# Designing a minibinder for bacterial enamine deaminase RidA

This site on RidA poses a mixed chemical problem. An exposed strand edge offers backbone hydrogen bonds, while the surface beside it combines nonpolar patches, aromatic rings and arginines. A binder has to cover the greasy parts without burying polar groups that have no partner.

Target sequence: MYLAGQTALDAEGRIVPGDVVAQFERALSNLLTALRAAGGEPAQLATLTIYIVDMDDYRAHAREIGAVWRRLAGTRYPATSAVGVARLWDAEALVELQGTAVLPA

The starting binder, 66 residues long: SITDEEWDELYRLAQAVADDITSIDAMFDFYNYARDVLDKHGLEDDYMPMALIDEDGNVDVLFQYA

Backbone model:
């Protein structure tokens, strides 16, 4: 199952205020909300691609981002790639998370 | 600690991801090898391995502490 890419959008379609850690947390929460709506759970994520506008900023916060992942998704990690991009659709977006999941039959 | 041969293979597999970022097979080849390396060194549960591709297409490997 393919999960649509998620940025840190709130219910009004606006990027939440804050740094890359705050936006990663909201984007991950949005991705997990979509996964749960499809009947999945975090451990069923198979792949993850992280699109990153500022790779140096992400690396500087990697420990905090890892802690967010552990809190929201646990310690069963998907196969993950991180890709630097010049920009995302919303100019305020710092990260976008896209993934695949394998749901039980 | 991770050996020079292990680093060479990690970068080779990360480059395969960069060569086709839509390839699920390449992502799992990197992931599975990186997990085996972490497990061999007693670190599997502490780190999330990632293939990094910068905006210019340069490849790196990140073990993100989680």
């Amino acid at each position: 199952m393919y999960l649509a890419g998620q940025t840190a959008l709130d219910a009004e379609g606006r990027i939440v205020p804050g740094d890359v850690v705050a936006q990663f947390e909201r984007a991950l929460s949005n991705l997990l909300t979509a996964l749960r709506a499809a009947g999945g759970e975090p451990a069923q994520l198979a792949t993850l691609t992280i699109y990153i506008v500022d790779m140096d900023d992400y690396r500087a916060h990697a420990r905090e981002i890892g802690a967010v992942w552990r809190r929201l998704a646990g310690t069963r990690y998907p196969a993950t790639s991180a890709v630097g991009v010049a920009r995302l659709w919303d100019a305020e977006a710092l990260v976008e998370l896209q993934g695949t999941a394998v749901l039980p039959a | 600690s991770i050996t020079d041969e292990e680093w060479d293979e990690l970068y080779r597999l990360a480059q395969a991801v960069a060569d086709d970022i839509t390839s699920i097979d390449a992502m799992f080849d990197f992931y599975n090898y990186a997990r085996d390396v972490l497990d061999k060194h007693g670190l599997e549960d502490d780190y999330m391995p990632m293939a990094l591709i910068d905006e210019d297409g340069n490849v790196d490997v990140l073990f993100q502490y989680a």

The binder pairs its first strand with the target's strand edge, with its second helix on one side and its second strand on the other. All structures and binding outcomes here are computational predictions, and none comes from an assay. Each mutant is built on, and compared with, the best design so far.

## 1. Y31M and L52F

The binder takes Y31M and L52F, and the predicted outcome for binding is a decline. Y31, in its second helix, hydrogen bonds to the backbone of target Y77 and lies against Y77, P78 and A79. Methionine has no ring or hydroxyl and keeps only A79. On the first strand, F52 adds target Y58 and R59 to leucine's M55 and A82, apparently without compensating. The starting design stays.

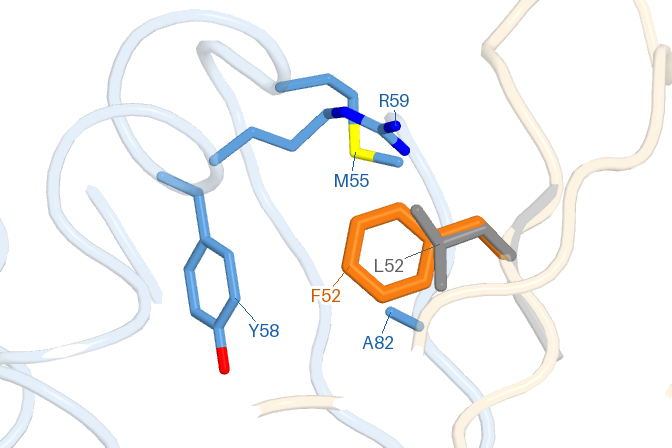
L52F among target M55, Y58, R59 and A82, with the old side chain gray, the new one orange and the target's residues blue. These views use one predicted model apiece and draw its polar contacts as dashes; the text counts only contacts that most of the models share.

## 2. M48F and A66Q

The M48F/A66Q mutant is expected to bind less well. M48, on the binder's first strand, fits against target W69, Y77 and T80, whereas the stiffer phenylalanine reaches only Y77. At the binder's tail, glutamine loses alanine's packing on target G66 and its backbone hydrogen bond to R70. A strand-pairing bond to target T80 also goes, suggesting a disturbed fit.

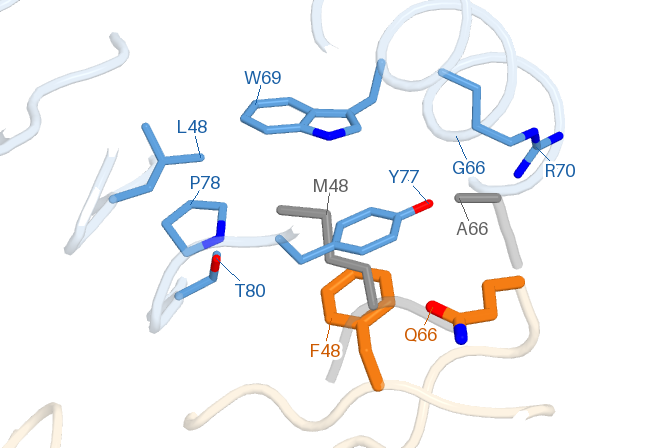
M48F and A66Q near target G66, W69, R70, Y77 and T80.

## 3. F28N and D60Y

F28N with D60Y sends predicted binding far down. The binder's helical F28 covers target A46, T47 and A79, and D60 on its second strand forms a salt bridge with target R59. The edits remove a hydrophobic ring and a charge partner together. The mutant cannot be placed reliably, so its contacts cannot tell us which matters more.

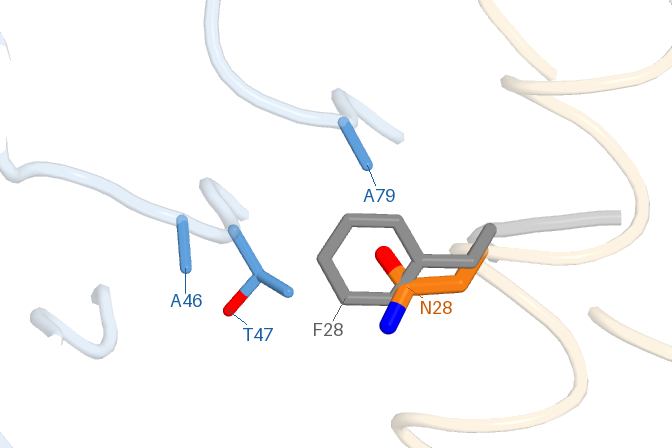
F28N beside target A46, T47 and A79.

## 4. I24S and L52E

With I24S and L52E, the prediction is a decline in binding. Binder position 24, in the second helix, only grazes the target with either residue. E52 gains a salt bridge to target R59 and keeps M55, but loses A82. Putting a carboxylate in a partly nonpolar spot may cost more than the ion pair returns.

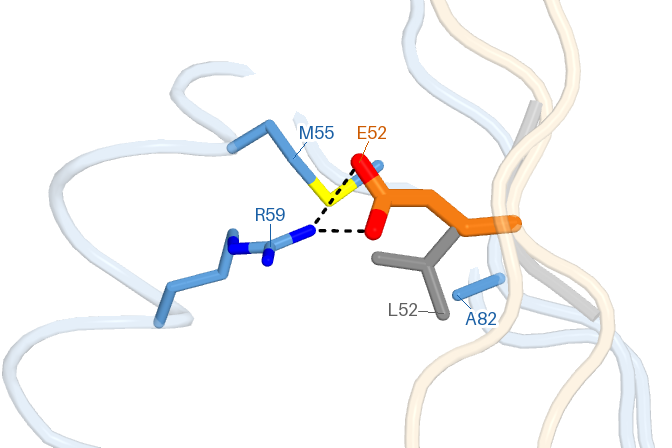
L52E with target M55, R59 and A82.

## 5. E55Q and Y65W

E55Q and Y65W leave the binder less able to bind in the model. In the loop after its first strand, glutamine keeps glutamate's packing on target V85 and A86 and its hydrogen bond to the A86 backbone, and adds G84. On the second strand, tryptophan rests on target R63 as tyrosine did. Binder Q64 loses its packing on target Y58, but the contacts otherwise explain little.

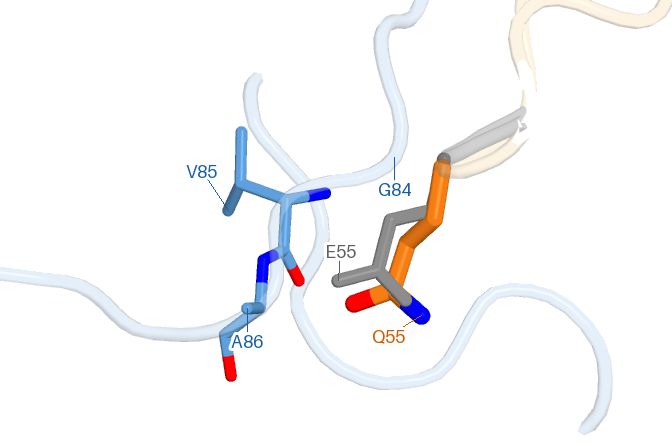
E55Q alongside target G84, V85 and A86.

## 6. D54L and Q64M

For D54L plus Q64M, predicted binding falls sharply. Q64, on the binder's second strand, hydrogen bonds to target Y58 and nestles against Y58, A62, I65 and G66. Methionine is similar in length but lacks the amide, and retains only A62 and I65. L54, ending the first strand, picks up target M55. The missing amide is a plausible cause, though the edits are not separated.

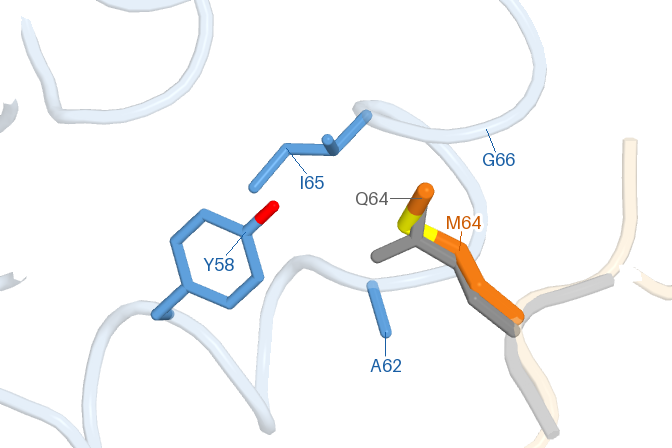
Q64M against target Y58, A62, I65 and G66.

## 7. F28Y and A51G

The edits are F28Y and A51G, and the computed result is weaker binding. Tyrosine keeps the ring's contacts and adds a hydrogen bond to the backbone of target A46. Binder A51 pairs backbone to backbone with target T80 and A82, but glycine holds only A82. Its flexibility may loosen the strand.

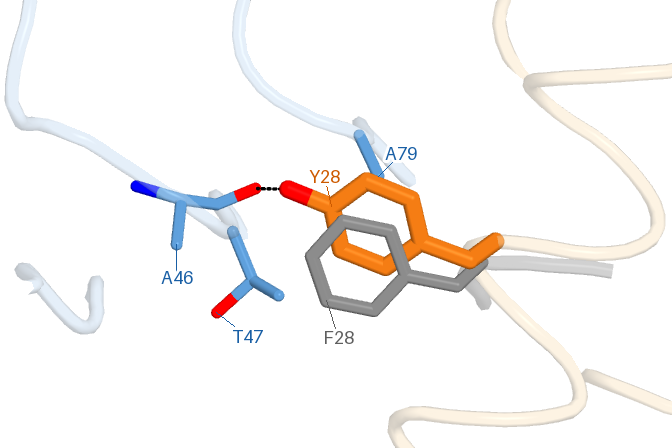
F28Y over target A46, T47 and A79.

## 8. E44Q and E55D

The E44Q/E55D mutant is predicted to bind more weakly. Binder loop position 44 just brushes target Y77 either way. D55 keeps the charge but is one methylene shorter, and trades target V85 and A86 for G84, which suggests that reach matters. The binder's tail also loses its hydrogen bond to target R70.

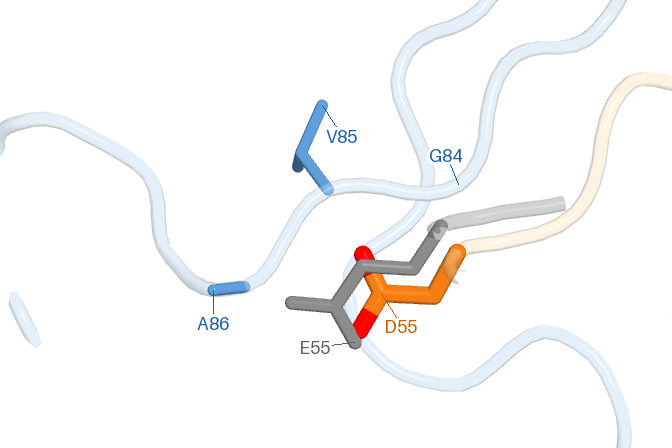
E55D near target G84, V85 and A86.

## 9. Y31W and M48R

Y31W with M48R takes predicted binding down. Tryptophan still covers target Y77, P78 and A79 but loses tyrosine's hydrogen bond. Arginine gives up target W69 and T80, and its charge probably suits that largely nonpolar patch poorly. Binder A51 again comes unpaired from target T80.

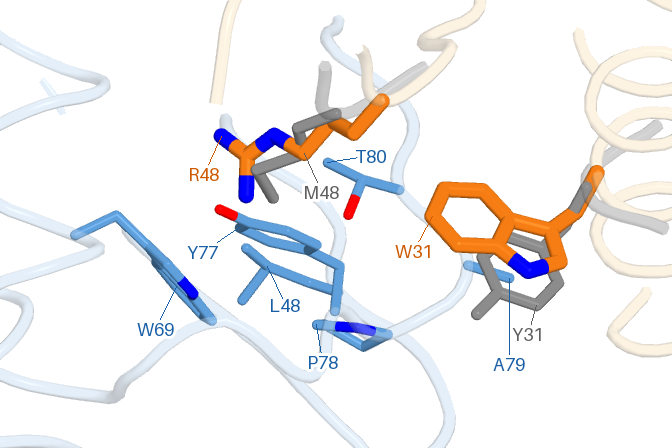
Y31W and M48R around target W69, Y77, P78, A79 and T80.

## 10. Y31M and A66W

Pairing Y31M with A66W gives a predicted decline. Binder M31 again touches only target A79. W66 spreads over target G66, W69, R70, T75 and Y77, but the backbone hydrogen bond to R70 goes, and binder M48 loses target W69. The bulky ring may be displacing useful contacts as it makes its own.

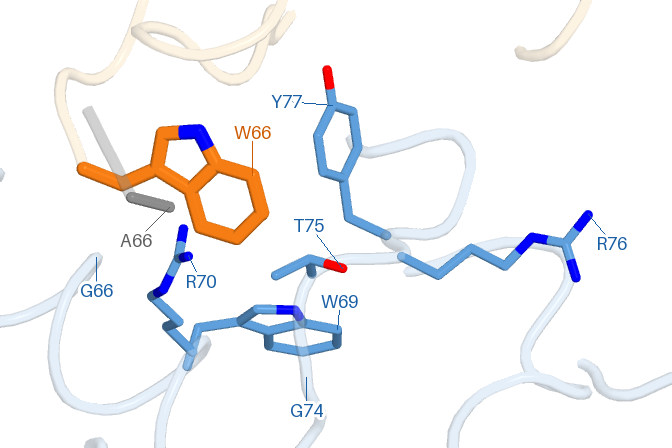
A66W beside target G66, W69, R70, T75 and Y77.

## 11. Y47N and M48L

Y47N and M48L are expected to leave the binder less able to bind. Its first-strand Y47 only skims target Y77, and asparagine makes no lasting contact. Leucine keeps target Y77 and T80 but misses W69, and the strand bond to T80 is lost. Hydrophobicity alone seems insufficient without methionine's long, unbranched shape.

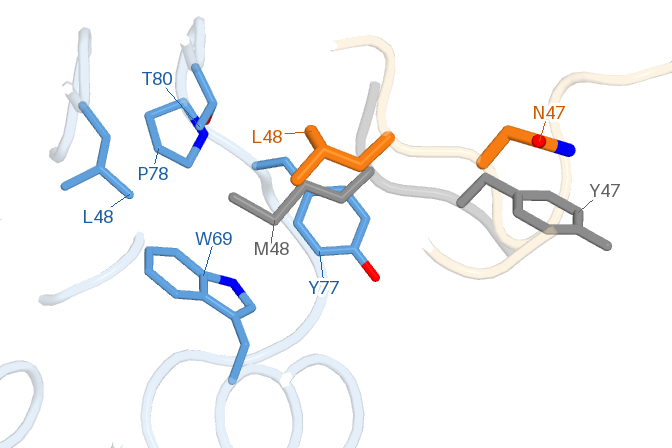
M48L and Y47N near target W69, Y77 and T80.

## 12. R35G and M48E

With R35G and M48E, modelled binding is far down. No reliable bound structure emerges, so we have only chemistry to go on. Binder R35 scarcely meets target Y77, but glycine could destabilize the second helix. Glutamate would bring a charge against the rings of target W69 and Y77.

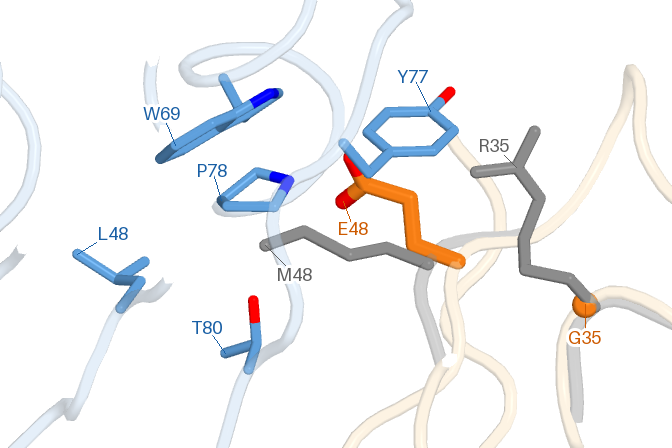
M48E and R35G laid onto the earlier design's pose, with target W69, Y77 and T80.

## 13. D54K and E55S

The binder takes D54K and E55S, and the predicted outcome is a large decline. Lysine, like aspartate, hardly touches target G84. Serine reaches G84 but loses V85 and A86, as the short D55 did. Further away, binder M48 slips off target W69 and binder Q64 stops packing on target Y58, so the whole fit may have shifted.

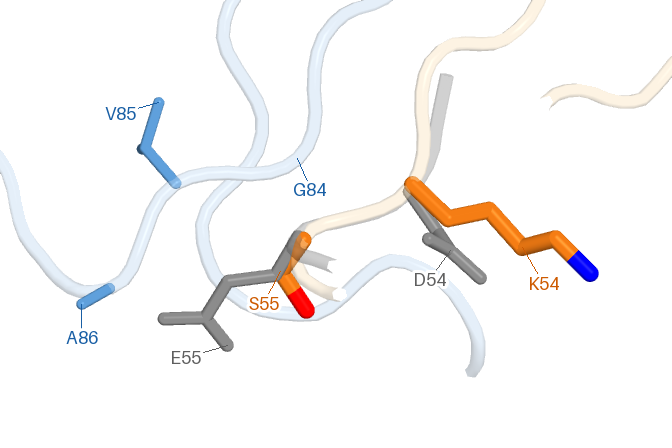
E55S and D54K beside target G84, V85 and A86.

## 14. E44D and E55K

The E44D/E55K mutant should bind less well, according to the prediction. Binder D44 has no consistent target contact. Lysine lies along target G84 and V85 but misses A86, so length alone does not appear to secure that contact. Binder M48 and Q64 also lose some packing.

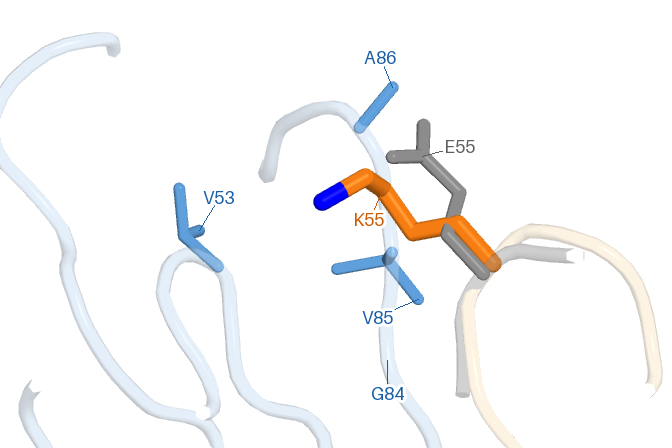
E55K with target G84, V85 and A86.

## 15. I24E and E55R

I24E with E55R takes predicted binding up. Binder E24 settles against target T47, which isoleucine only grazed. R55 gives up the hydrogen bond to target A86 but spans G84, V85 and A86, perhaps helped by its long chain and flat guanidinium. Q55 covered the same residues in a weaker mutant, so coverage cannot be the whole explanation. Both edits carry forward.

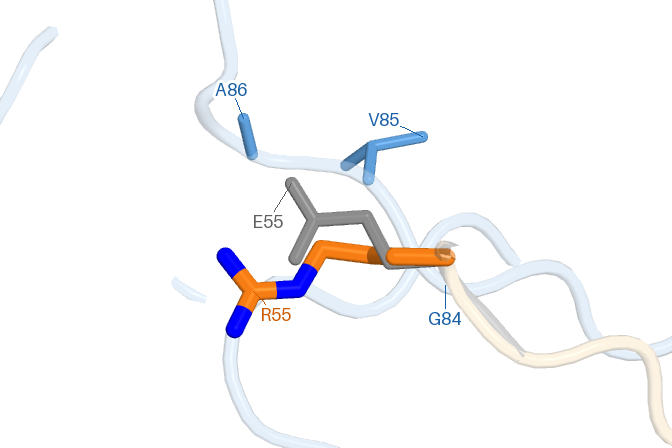
E55R along target G84, V85 and A86.

## 16. D46E and Q64R

Next come D46E and Q64R, with a steep predicted decline. Binder loop position 46 has no regular target contact before or after. Arginine loses glutamine's hydrogen bond and packing, barely reaching target Y58. It may be too large for the niche, and target R59 and R63 make the neighborhood positive already.

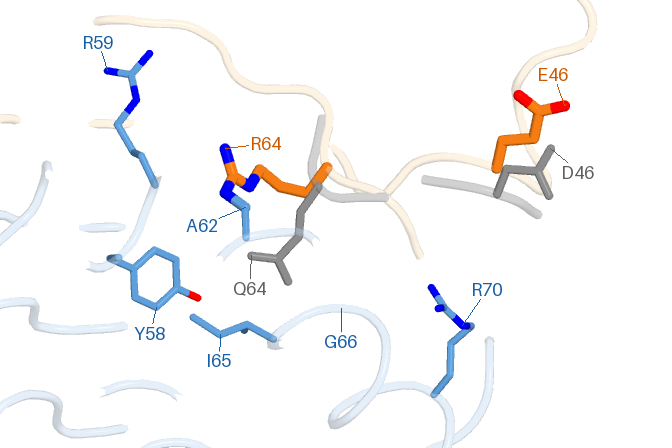
Q64R and D46E near target Y58, R59, A62, I65 and G66.

## 17. E24S and Q64S

E24S and Q64S leave the binder much less able to bind in the model. S24 pulls back from target T47, and S64 only brushes target A62. Methionine, arginine and serine at binder position 64 have each lost the hydrogen bond to target Y58 in mutants with large predicted drops. Each had a partner edit, but together they suggest that this niche needs glutamine's length and amide.

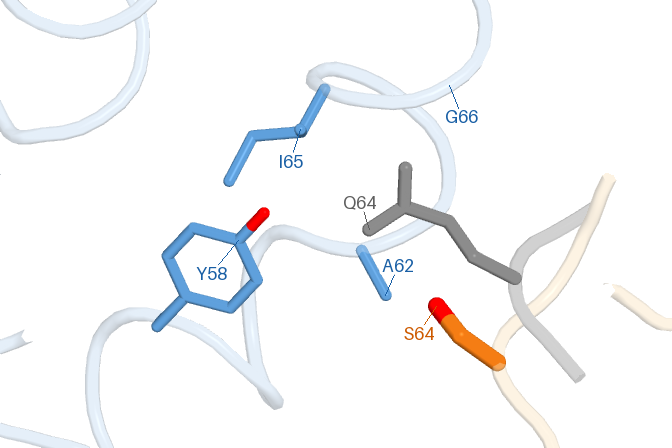
Q64S with target Y58, A62, I65 and G66.

## 18. M50I and Y65E

For M50I with Y65E, predicted binding rises. Binder M50 touches target I50 and T80, while isoleucine lies along T80, S81 and A82, and its beta branching suits a strand. E65 keeps the packing on target R63 and adds a salt bridge, which neither aromatic residue could supply. Binder D45 also engages target T75 and Y77. Either edit could be responsible, and both are kept.

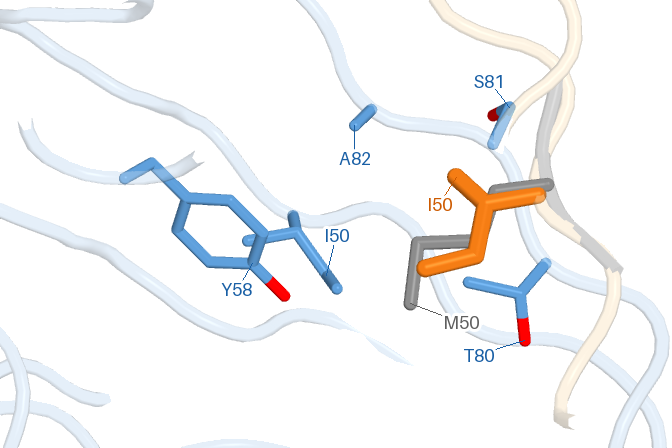
M50I among target I50, Y58, T80, S81 and A82.

## 19. D45G and F63L

The edits are D45G and F63L, and the predicted outcome is an improvement. In the loop before the binder's first strand, glycine keeps the backbone hydrogen bond to target Y77 but drops those contacts aspartate made with R70 and T75. Binder position 63, on the second strand, has no sustained target contact with either residue. The contacts do not explain the gain, though glycine might relieve loop strain. Both edits stay.

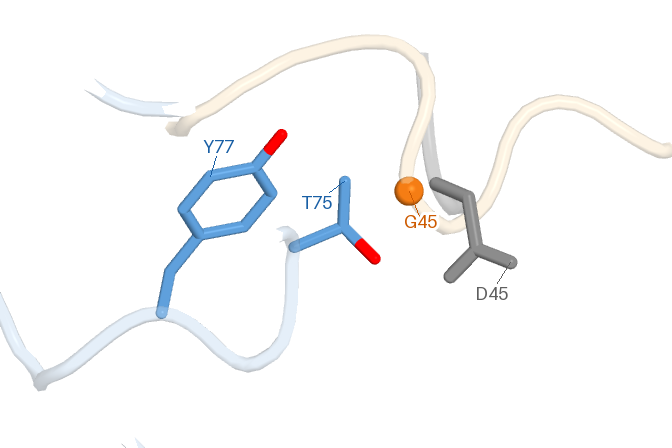
D45G next to target T75 and Y77.

## What this target wants from a binder

The best design overall is mutant 19, carrying I24E, D45G, M50I, E55R, F63L and Y65E. It is predicted to bind far better than the start, with a confidently modelled interface.

Final sequence: SITDEEWDELYRLAQAVADDITSEDAMFDFYNYARDVLDKHGLEGDYMPIALIDRDGNVDVLLQEA

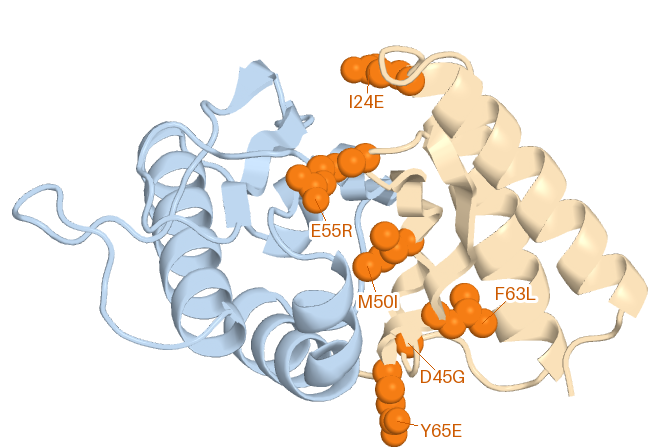
The final complex, with the target pale blue, the binder pale orange and the side chains that differ from the start as orange spheres.

Since the edits came in pairs, preferences at single positions are inferences. The predictions favor a firm binder strand, with A51 and I53 pairing to the backbone of target T80, A82 and G84, flanked by hydrophobic residues at 50 and 52. Around it, they favor a flexible methionine at binder 48 for target W69 and Y77, an aromatic ring at 28 over target A46, T47 and A79, tyrosine at 31 for the backbone of target Y77, and glutamine at 64 for target Y58.

At the edges, the favored binder has acids at 60 and 65 facing target R59 and R63, glutamate at 24 against target T47, arginine at 55 along target G84 to A86, and small residues at 45 and 66 that bond through their backbones.

The predictions argue against charge at binder 48 or 52, glycine at 51, short side chains at 55, and replacing Y31 or Q64. They also discourage adding bulk or a new polar bond at the expense of established packing and strand pairing.